Designing a minibinder against an ABM domain

The target is an ABM domain-containing protein from Actinomycetota. Everything said here about structure and binding comes from prediction rather than experiment.

Target sequence: MFARVSTFQGPPDQTAEGIRVAREQILPAAKLMDGFKGIYLLYDRESGKSLSVTLWETEADMRASEEAANRVRAQSAEASGEKVVNVERYEVALQTLVD

Starting design: MKKLKGIKGGYIVLIRPLDKDKENKYKLIIFEQDKGKLTLLIEKEIEGATVEEILEKALEIIKKN

Folding the sequences together gives this model.
Amino acid sequence: MFARVSTFQGPPDQTAEGIRVAREQILPAAKLMDGFKGIYLLYDRESGKSLSVTLWETEADMRASEEAANRVRAQSAEASGEKVVNVERYEVALQTLVD
Amino acid sequence: MKKLKGIKGGYIVLIRPLDKDKENKYKLIIFEQDKGKLTLLIEKEIEGATVEEILEKALEIIKKN
């Protein structure tokens, strides 16, 4: 399992808007892509920094989604007034989460 | 995904090799789950020869958490 981690920076008092836009734009687009396994959104209300963590079955699935994810990420950031700071790609070495 | 004994709570461990002639350095992120909310526990560069070695170091951090 692989993860793409996108870091956003926006106004601290607009964090709820960023989450809403991600849920309305990022999640539906990602759900259409092969190998998509889930998404987490993390935010810091004091700094306005946020993380979008998308999970993928395989490295190939994660990389195949790259171009579409880039477009959706840019659209989401523009709609929410956020800036994309960084995009990194990780192997998920351990997951012990319970539903 | 392998379930490990002795670990309590929810965690996600992310590991990637650092790019560019980096010989034994990785980036490690550990998220902790609390009441369905994910929070950042650790984000750092760490030395090790393999992903498996880095995971072992991550498990030590988790056990002390």
């Amino acid at each position: 399992m692989f993860a793409r981690v996108s870091t956003f920076q926006g106004p601290p008092d607009q964090t709820a808007e960023g989450i809403r836009v991600a849920r309305e734009q990022i999640l539906p687009a990602a759900k259409l892509m092969d190998g998509f396994k889930g998404i987490y959104l993390l935010y810091d209300r004091e700094s306005g920094k946020s993380l979008s963590v998308t999970l993928w079955e395989t490295e190939a699935d994660m990389r195949a989604s790259e171009e579409a994810a880039n477009r959706v990420r840019a659209q989401s950031a523009e709609a929410s007034g956020e800036k994309v700071v960084n995009v990194e790609r990780y192997e998920v070495a351990l997951q012990t989460l319970v539903d | 995904m392998k379930k490990l004994k002795g670990i309590k709570g929810g965690y996600i461990v992310l590991i990637r090799p650092l790019d560019k002639d980096k010989e034994n350095k990785y980036k490690l992120i550990i998220f902790e789950q609390d009441k369905g909310k994910l929070t950042l526990l650790i984000e750092k560069e760490i030395e090790g020869a393999t992903v498996e070695e880095i995971l072992e170091k991550a498990l030590e951090i988790i056990k002390k958490n």

The binder's first strand pairs with the target's backbone, running along target residues E91 to T96. Binder L14 rests against target A3, Y90 and V92, while binder R16 and K27 form salt bridges with target E88. From the second and third strands, binder F31 and L38 cover a largely hydrophobic target patch of Y40, L42, L51 and V53. All mutations below are in the binder.

1. Y11L with F31Y is predicted to weaken binding greatly, and no reliable pose emerges. In the starting design, first-strand Y11 hydrogen-bonds with target T96, and F31 lies on target L42, L51 and V53. A hydroxyl may suit that oily patch poorly, but either mutation could be responsible.

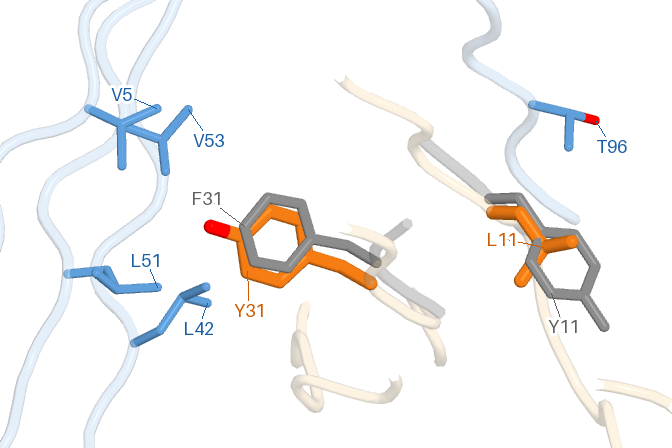
F31Y and Y11L near target V5, L42, L51, V53 and T96, with old side chains gray, new ones orange and target residues blue. Each close-up shows one of several predicted models, with close polar atoms joined by dashes; the text counts only contacts that most of the models share.

2. With L14H and T39L, predicted affinity is far lower. The candidate has no dependable placement. Histidine brings a polar ring to leucine's nonpolar site, a likelier cause than the change at third-strand T39, which only grazes target L42.

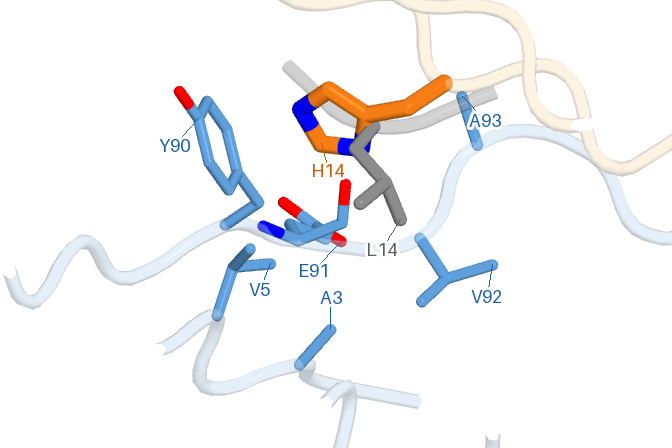
L14H beside target A3, V5, Y90, E91, V92 and A93.

3. L14F plus K27F is far inferior by the score, and its pose is uncertain. Phenylalanine keeps position 14 hydrophobic but enlarges it. At second-strand position 27, it removes the charge that pairs with target E88.

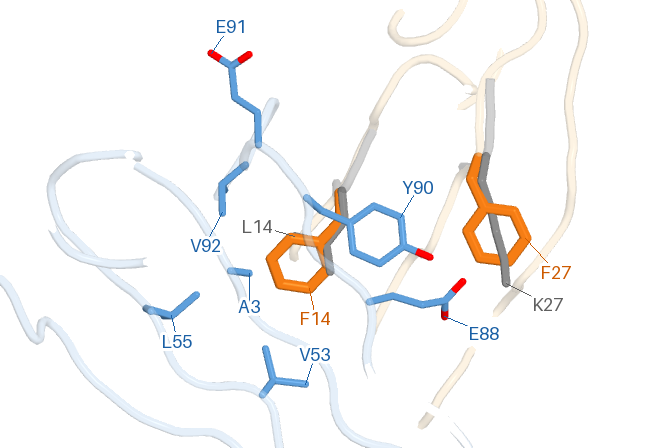
L14F and K27F with target A3, V53, L55, E88, Y90, E91 and V92.

4. L40I with I54V is predicted to strengthen binding, and this candidate becomes the running best. On the third strand, L40 only brushes target L42, whereas I40 packs against target L51. Isoleucine's branched shape suits strands and may fit this patch better. Helix position 54 has no lasting target contact before or after, though it could contribute indirectly.

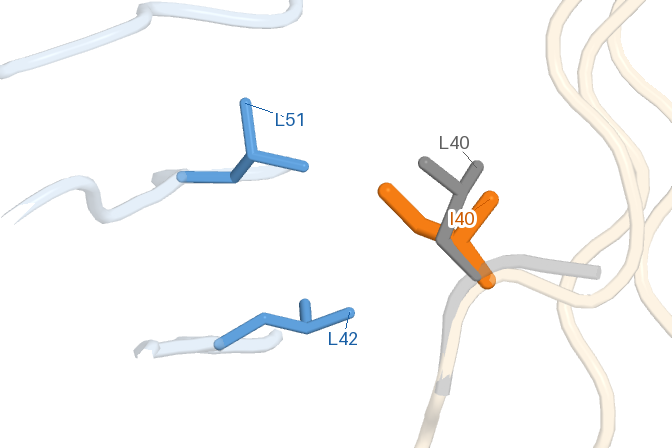
L40I next to target L42 and L51.

5. G9W and L14W together are predicted to be very harmful. Loop residue W9 packs and pairs backbones with target V98, which glycine hardly reaches, and W14 gains target V5 and V53 while losing V92. However, the binder shifts, giving up R16's salt bridge to target E88 and one of Y11's hydrogen bonds to target T96. The added bulk seems to buy new contacts at the expense of established ones.

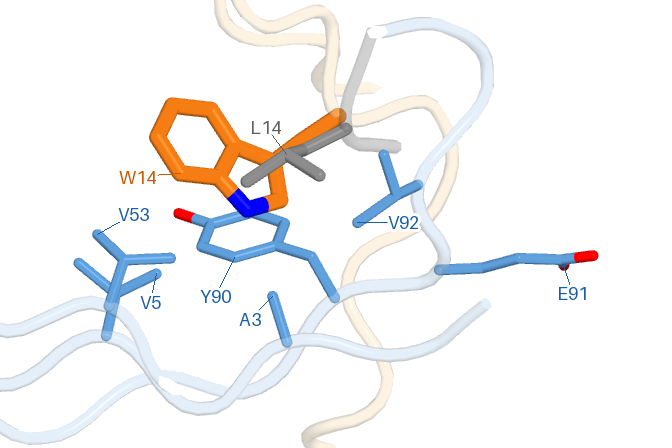
L14W among target A3, V5, V53, Y90, E91 and V92.

6. Predicted affinity is much lower for L38F with I62F, which yields no trustworthy pose. L38 sits on target Y40 and L42, and helix residue I62 skims target L94. The larger rings might crowd the interface or the binder's own core.

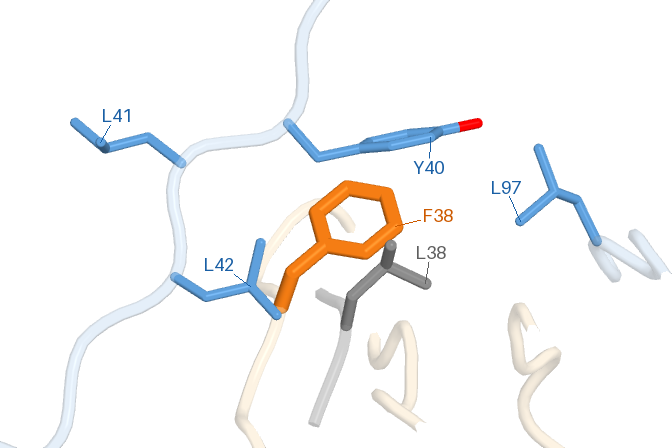
L38F near target Y40, L41, L42 and L97.

7. G9S with R16Q is predicted to weaken binding severely, leaving the placement unresolved. First-strand R16 lies along target E88 and Y90, and neutral glutamine cannot keep its salt bridge. Serine may also restrict the loop at position 9.

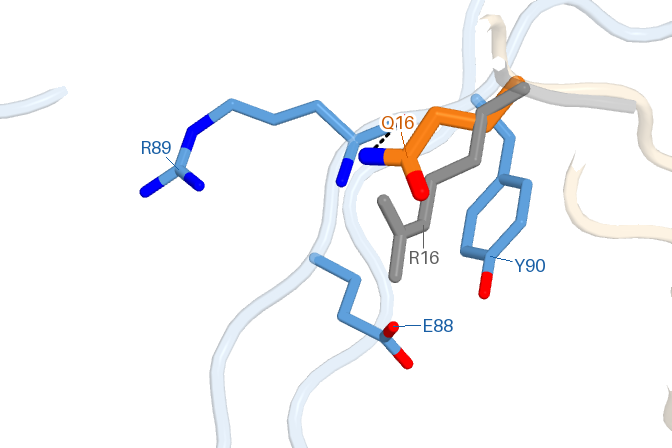
R16Q facing target E88, R89 and Y90.

8. F31H and L38K make a candidate that is far inferior by the score. No convincing complex forms. Both original side chains cover target L42 and its neighbors, so the likely problem is placing a polar ring and a charge on a nonpolar surface.

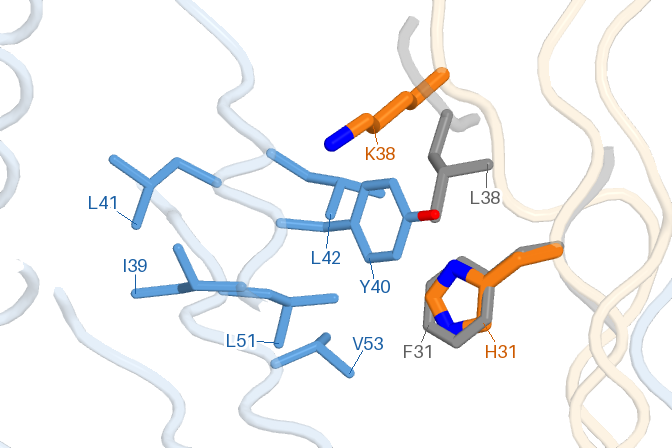
F31H and L38K, overlaid on the earlier design's pose, with target I39, Y40, L41, L42, L51 and V53.

9. For V13F with V51Y, predicted affinity is far lower. First-strand F13 keeps valine's backbone bonds to target A93 and L94 and its packing on L94. In the helix, V51 hardly meets target E91, whereas Y51 reaches target A93, and binder L55 loses its contact there. Crowding between strand and helix is possible, but these modest changes do not explain so large a drop.

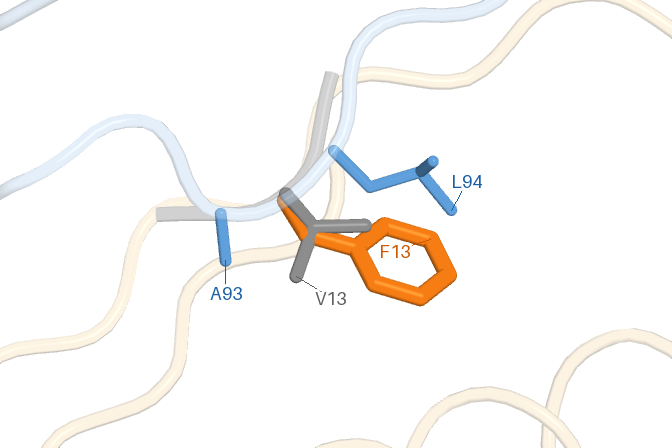
V13F beside target A93 and L94.

10. M1S with G10P is predicted to be highly harmful, and the pose becomes unreliable. M1, in the opening loop, has no consistent target contact, while G10 begins the first strand, just touching target T96 and V98. Proline is rigid and lacks a backbone NH, so it could disturb the strand pairing.

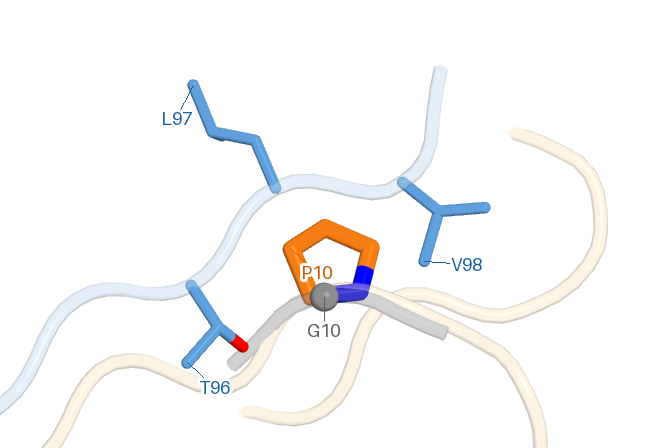
G10P near target T96, L97 and V98.

11. M1S with T39S is superior by the score, so both mutations join L40I and I54V in the running best. S1 remains without a stable target contact, and S39 grazes target L42 just as threonine does. Elsewhere, binder Q33 gains a hydrogen bond to the backbone of target V98, so the benefit may be indirect. The result also points toward G10P as the trouble in the previous candidate.

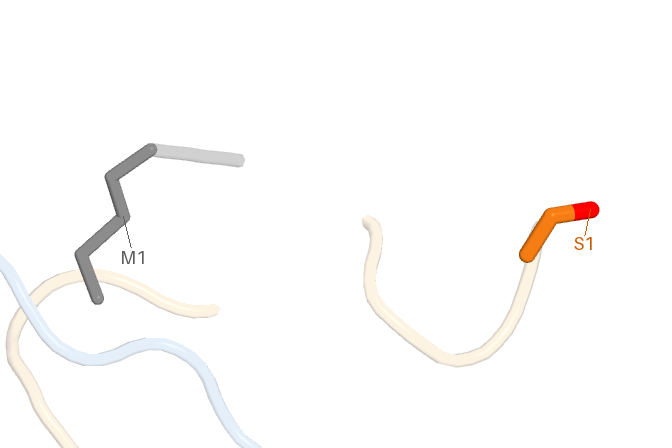
M1S, with the old binder overlaid on the new pose and no target residue close enough to draw.

12. Q33R with L55M is predicted to weaken binding sharply. Second-strand Q33 packs on target L97 and bonds to V98's backbone, and arginine trades both for a hydrogen bond to target Y40. Binder F31 also loses target V53. Helix residue M55 keeps leucine's contact with target A93, making the longer, charged arginine the stronger suspect.

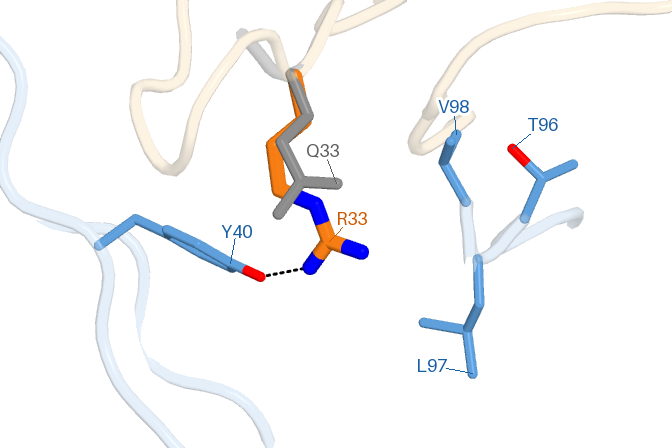
Q33R with target Y40, T96, L97 and V98.

13. Predicted affinity is far lower with L14Y and L59F, and no pose is credible. Tyrosine adds bulk and a hydroxyl where leucine fits against target A3, Y90 and V92. Helix residue L59 has only a glancing contact with target L94, but a ring there could strain the fold.

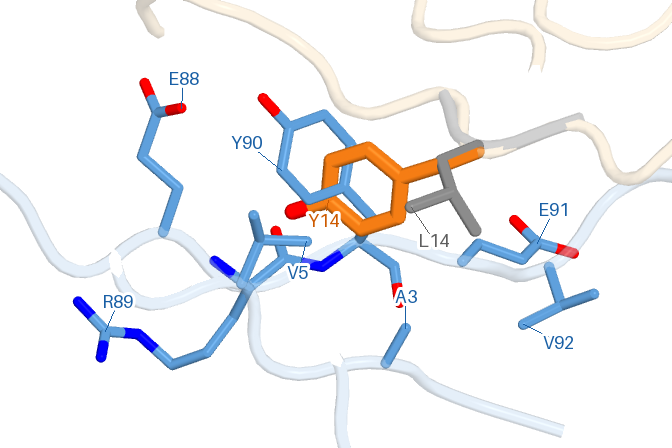
L14Y, overlaid on the earlier design's pose, with target A3, V5 and E88 through V92.

14. L4K with L14F is predicted to be strongly harmful. Lysine gives up loop residue L4's packing on target L94. F14 keeps leucine's partners and adds target V5 and V53, but binder F31 loses V53 and binder G9 loses its hydrogen bond to target T96. A ring at position 14 may compete with neighboring contacts.

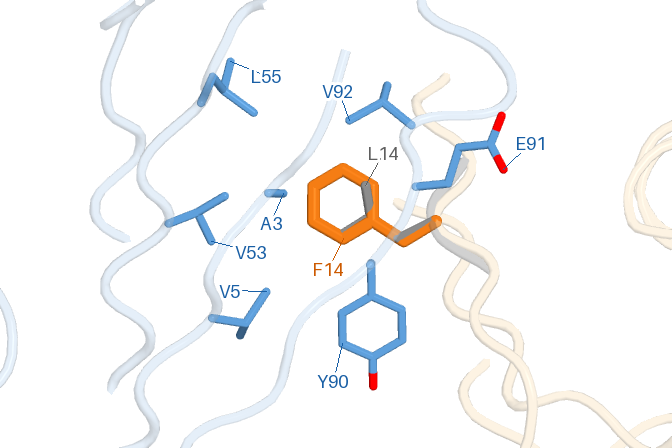
L14F among target A3, V5, V53, L55, Y90, E91 and V92.

15. K27E with E43R is predicted to be harmless, scoring about level with the running best, which stays unchanged. E27 still packs on target Y90 but loses the salt bridge to target E88. On the third strand, R43 replaces a like charge near E88 with a new salt bridge. The positive partner can apparently move between strands.

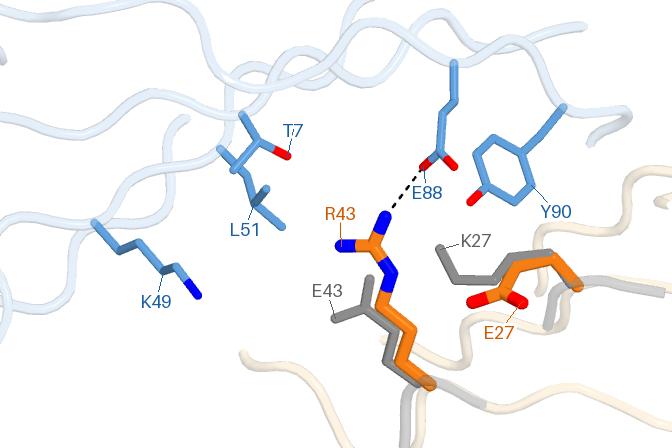
E43R and K27E with target T7, K49, L51, E88 and Y90.

16. I15Y with K27E is far inferior by the score. First-strand Y15 keeps isoleucine's backbone bond to target E91 and packing on target A93, and adds packing and a hydrogen bond with E91. Yet binder G9 loses its bond to target T96, and E27 again drops the salt bridge. Without R43, binder E27 and E43 are both acidic near target E88, so repulsion is plausible, although tyrosine may share the blame.

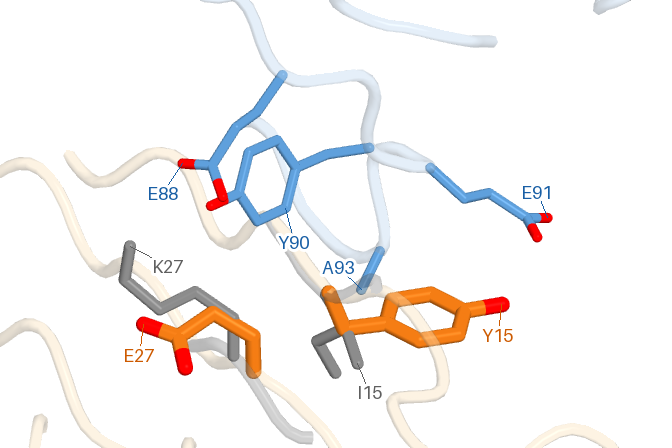
I15Y and K27E beside target E88, Y90, E91 and A93.

17. L4Y with F31V leaves predicted affinity about the same, and neither is kept. Y4 packs on target L94 as leucine does. V31 retains target L42 but loses L51 and V53, while binder L38 gains target L97 and binder L14 loses target A3. In this pairing, at least, position 31 manages with a smaller hydrophobic side chain.

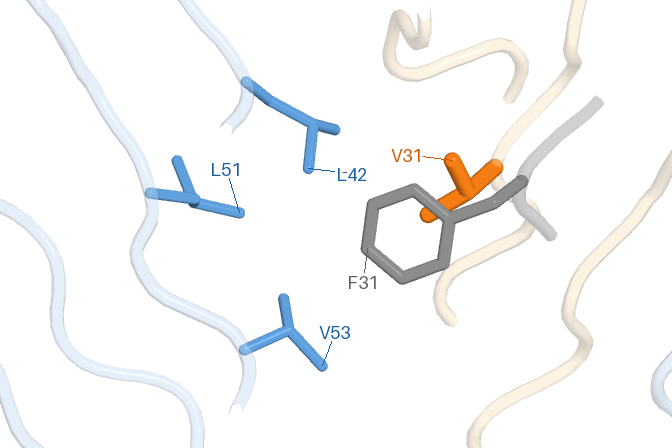
F31V facing target L42, L51 and V53.

The best design overall is candidate 11, carrying M1S, T39S, L40I and I54V. It is far superior to the start by the score, and its interface is predicted with confidence.

Final design: SKKLKGIKGGYIVLIRPLDKDKENKYKLIIFEQDKGKLSILIEKEIEGATVEEVLEKALEIIKKN

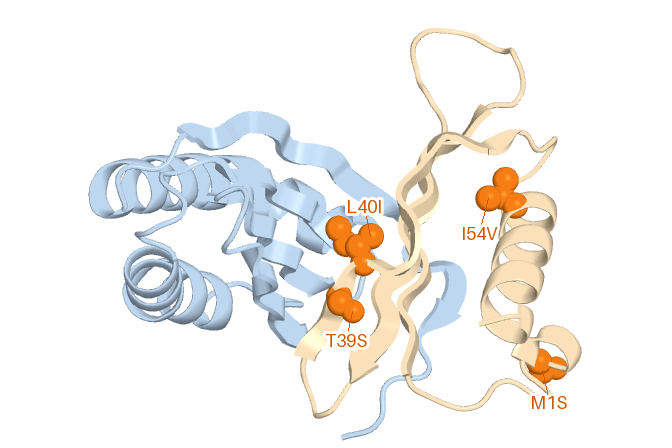
The final complex, with the target pale blue, the binder pale orange and side chains that differ from the start as orange spheres.

The predictions favor a binder whose residues 11 to 15 pair with the target's backbone from E91 to T96, with glycines at 9 and 10 leading in. They favor leucine at binder position 14 against target A3, Y90 and V92, and nonpolar side chains at 31, 38 and 40 over the patch around target L42 and L51. Target L94 seems to suit leucine or tyrosine at binder position 4, and target L97 and V98 suit glutamine at 33. Target E88 appears to want positive partners, supplied by binder R16 and either K27 or R43.

The predictions argue against rings at binder position 14, proline at 10, polar groups on the hydrophobic patch and uncompensated negative charge near target E88. Because the mutations come in pairs, these lessons about single positions remain inferences.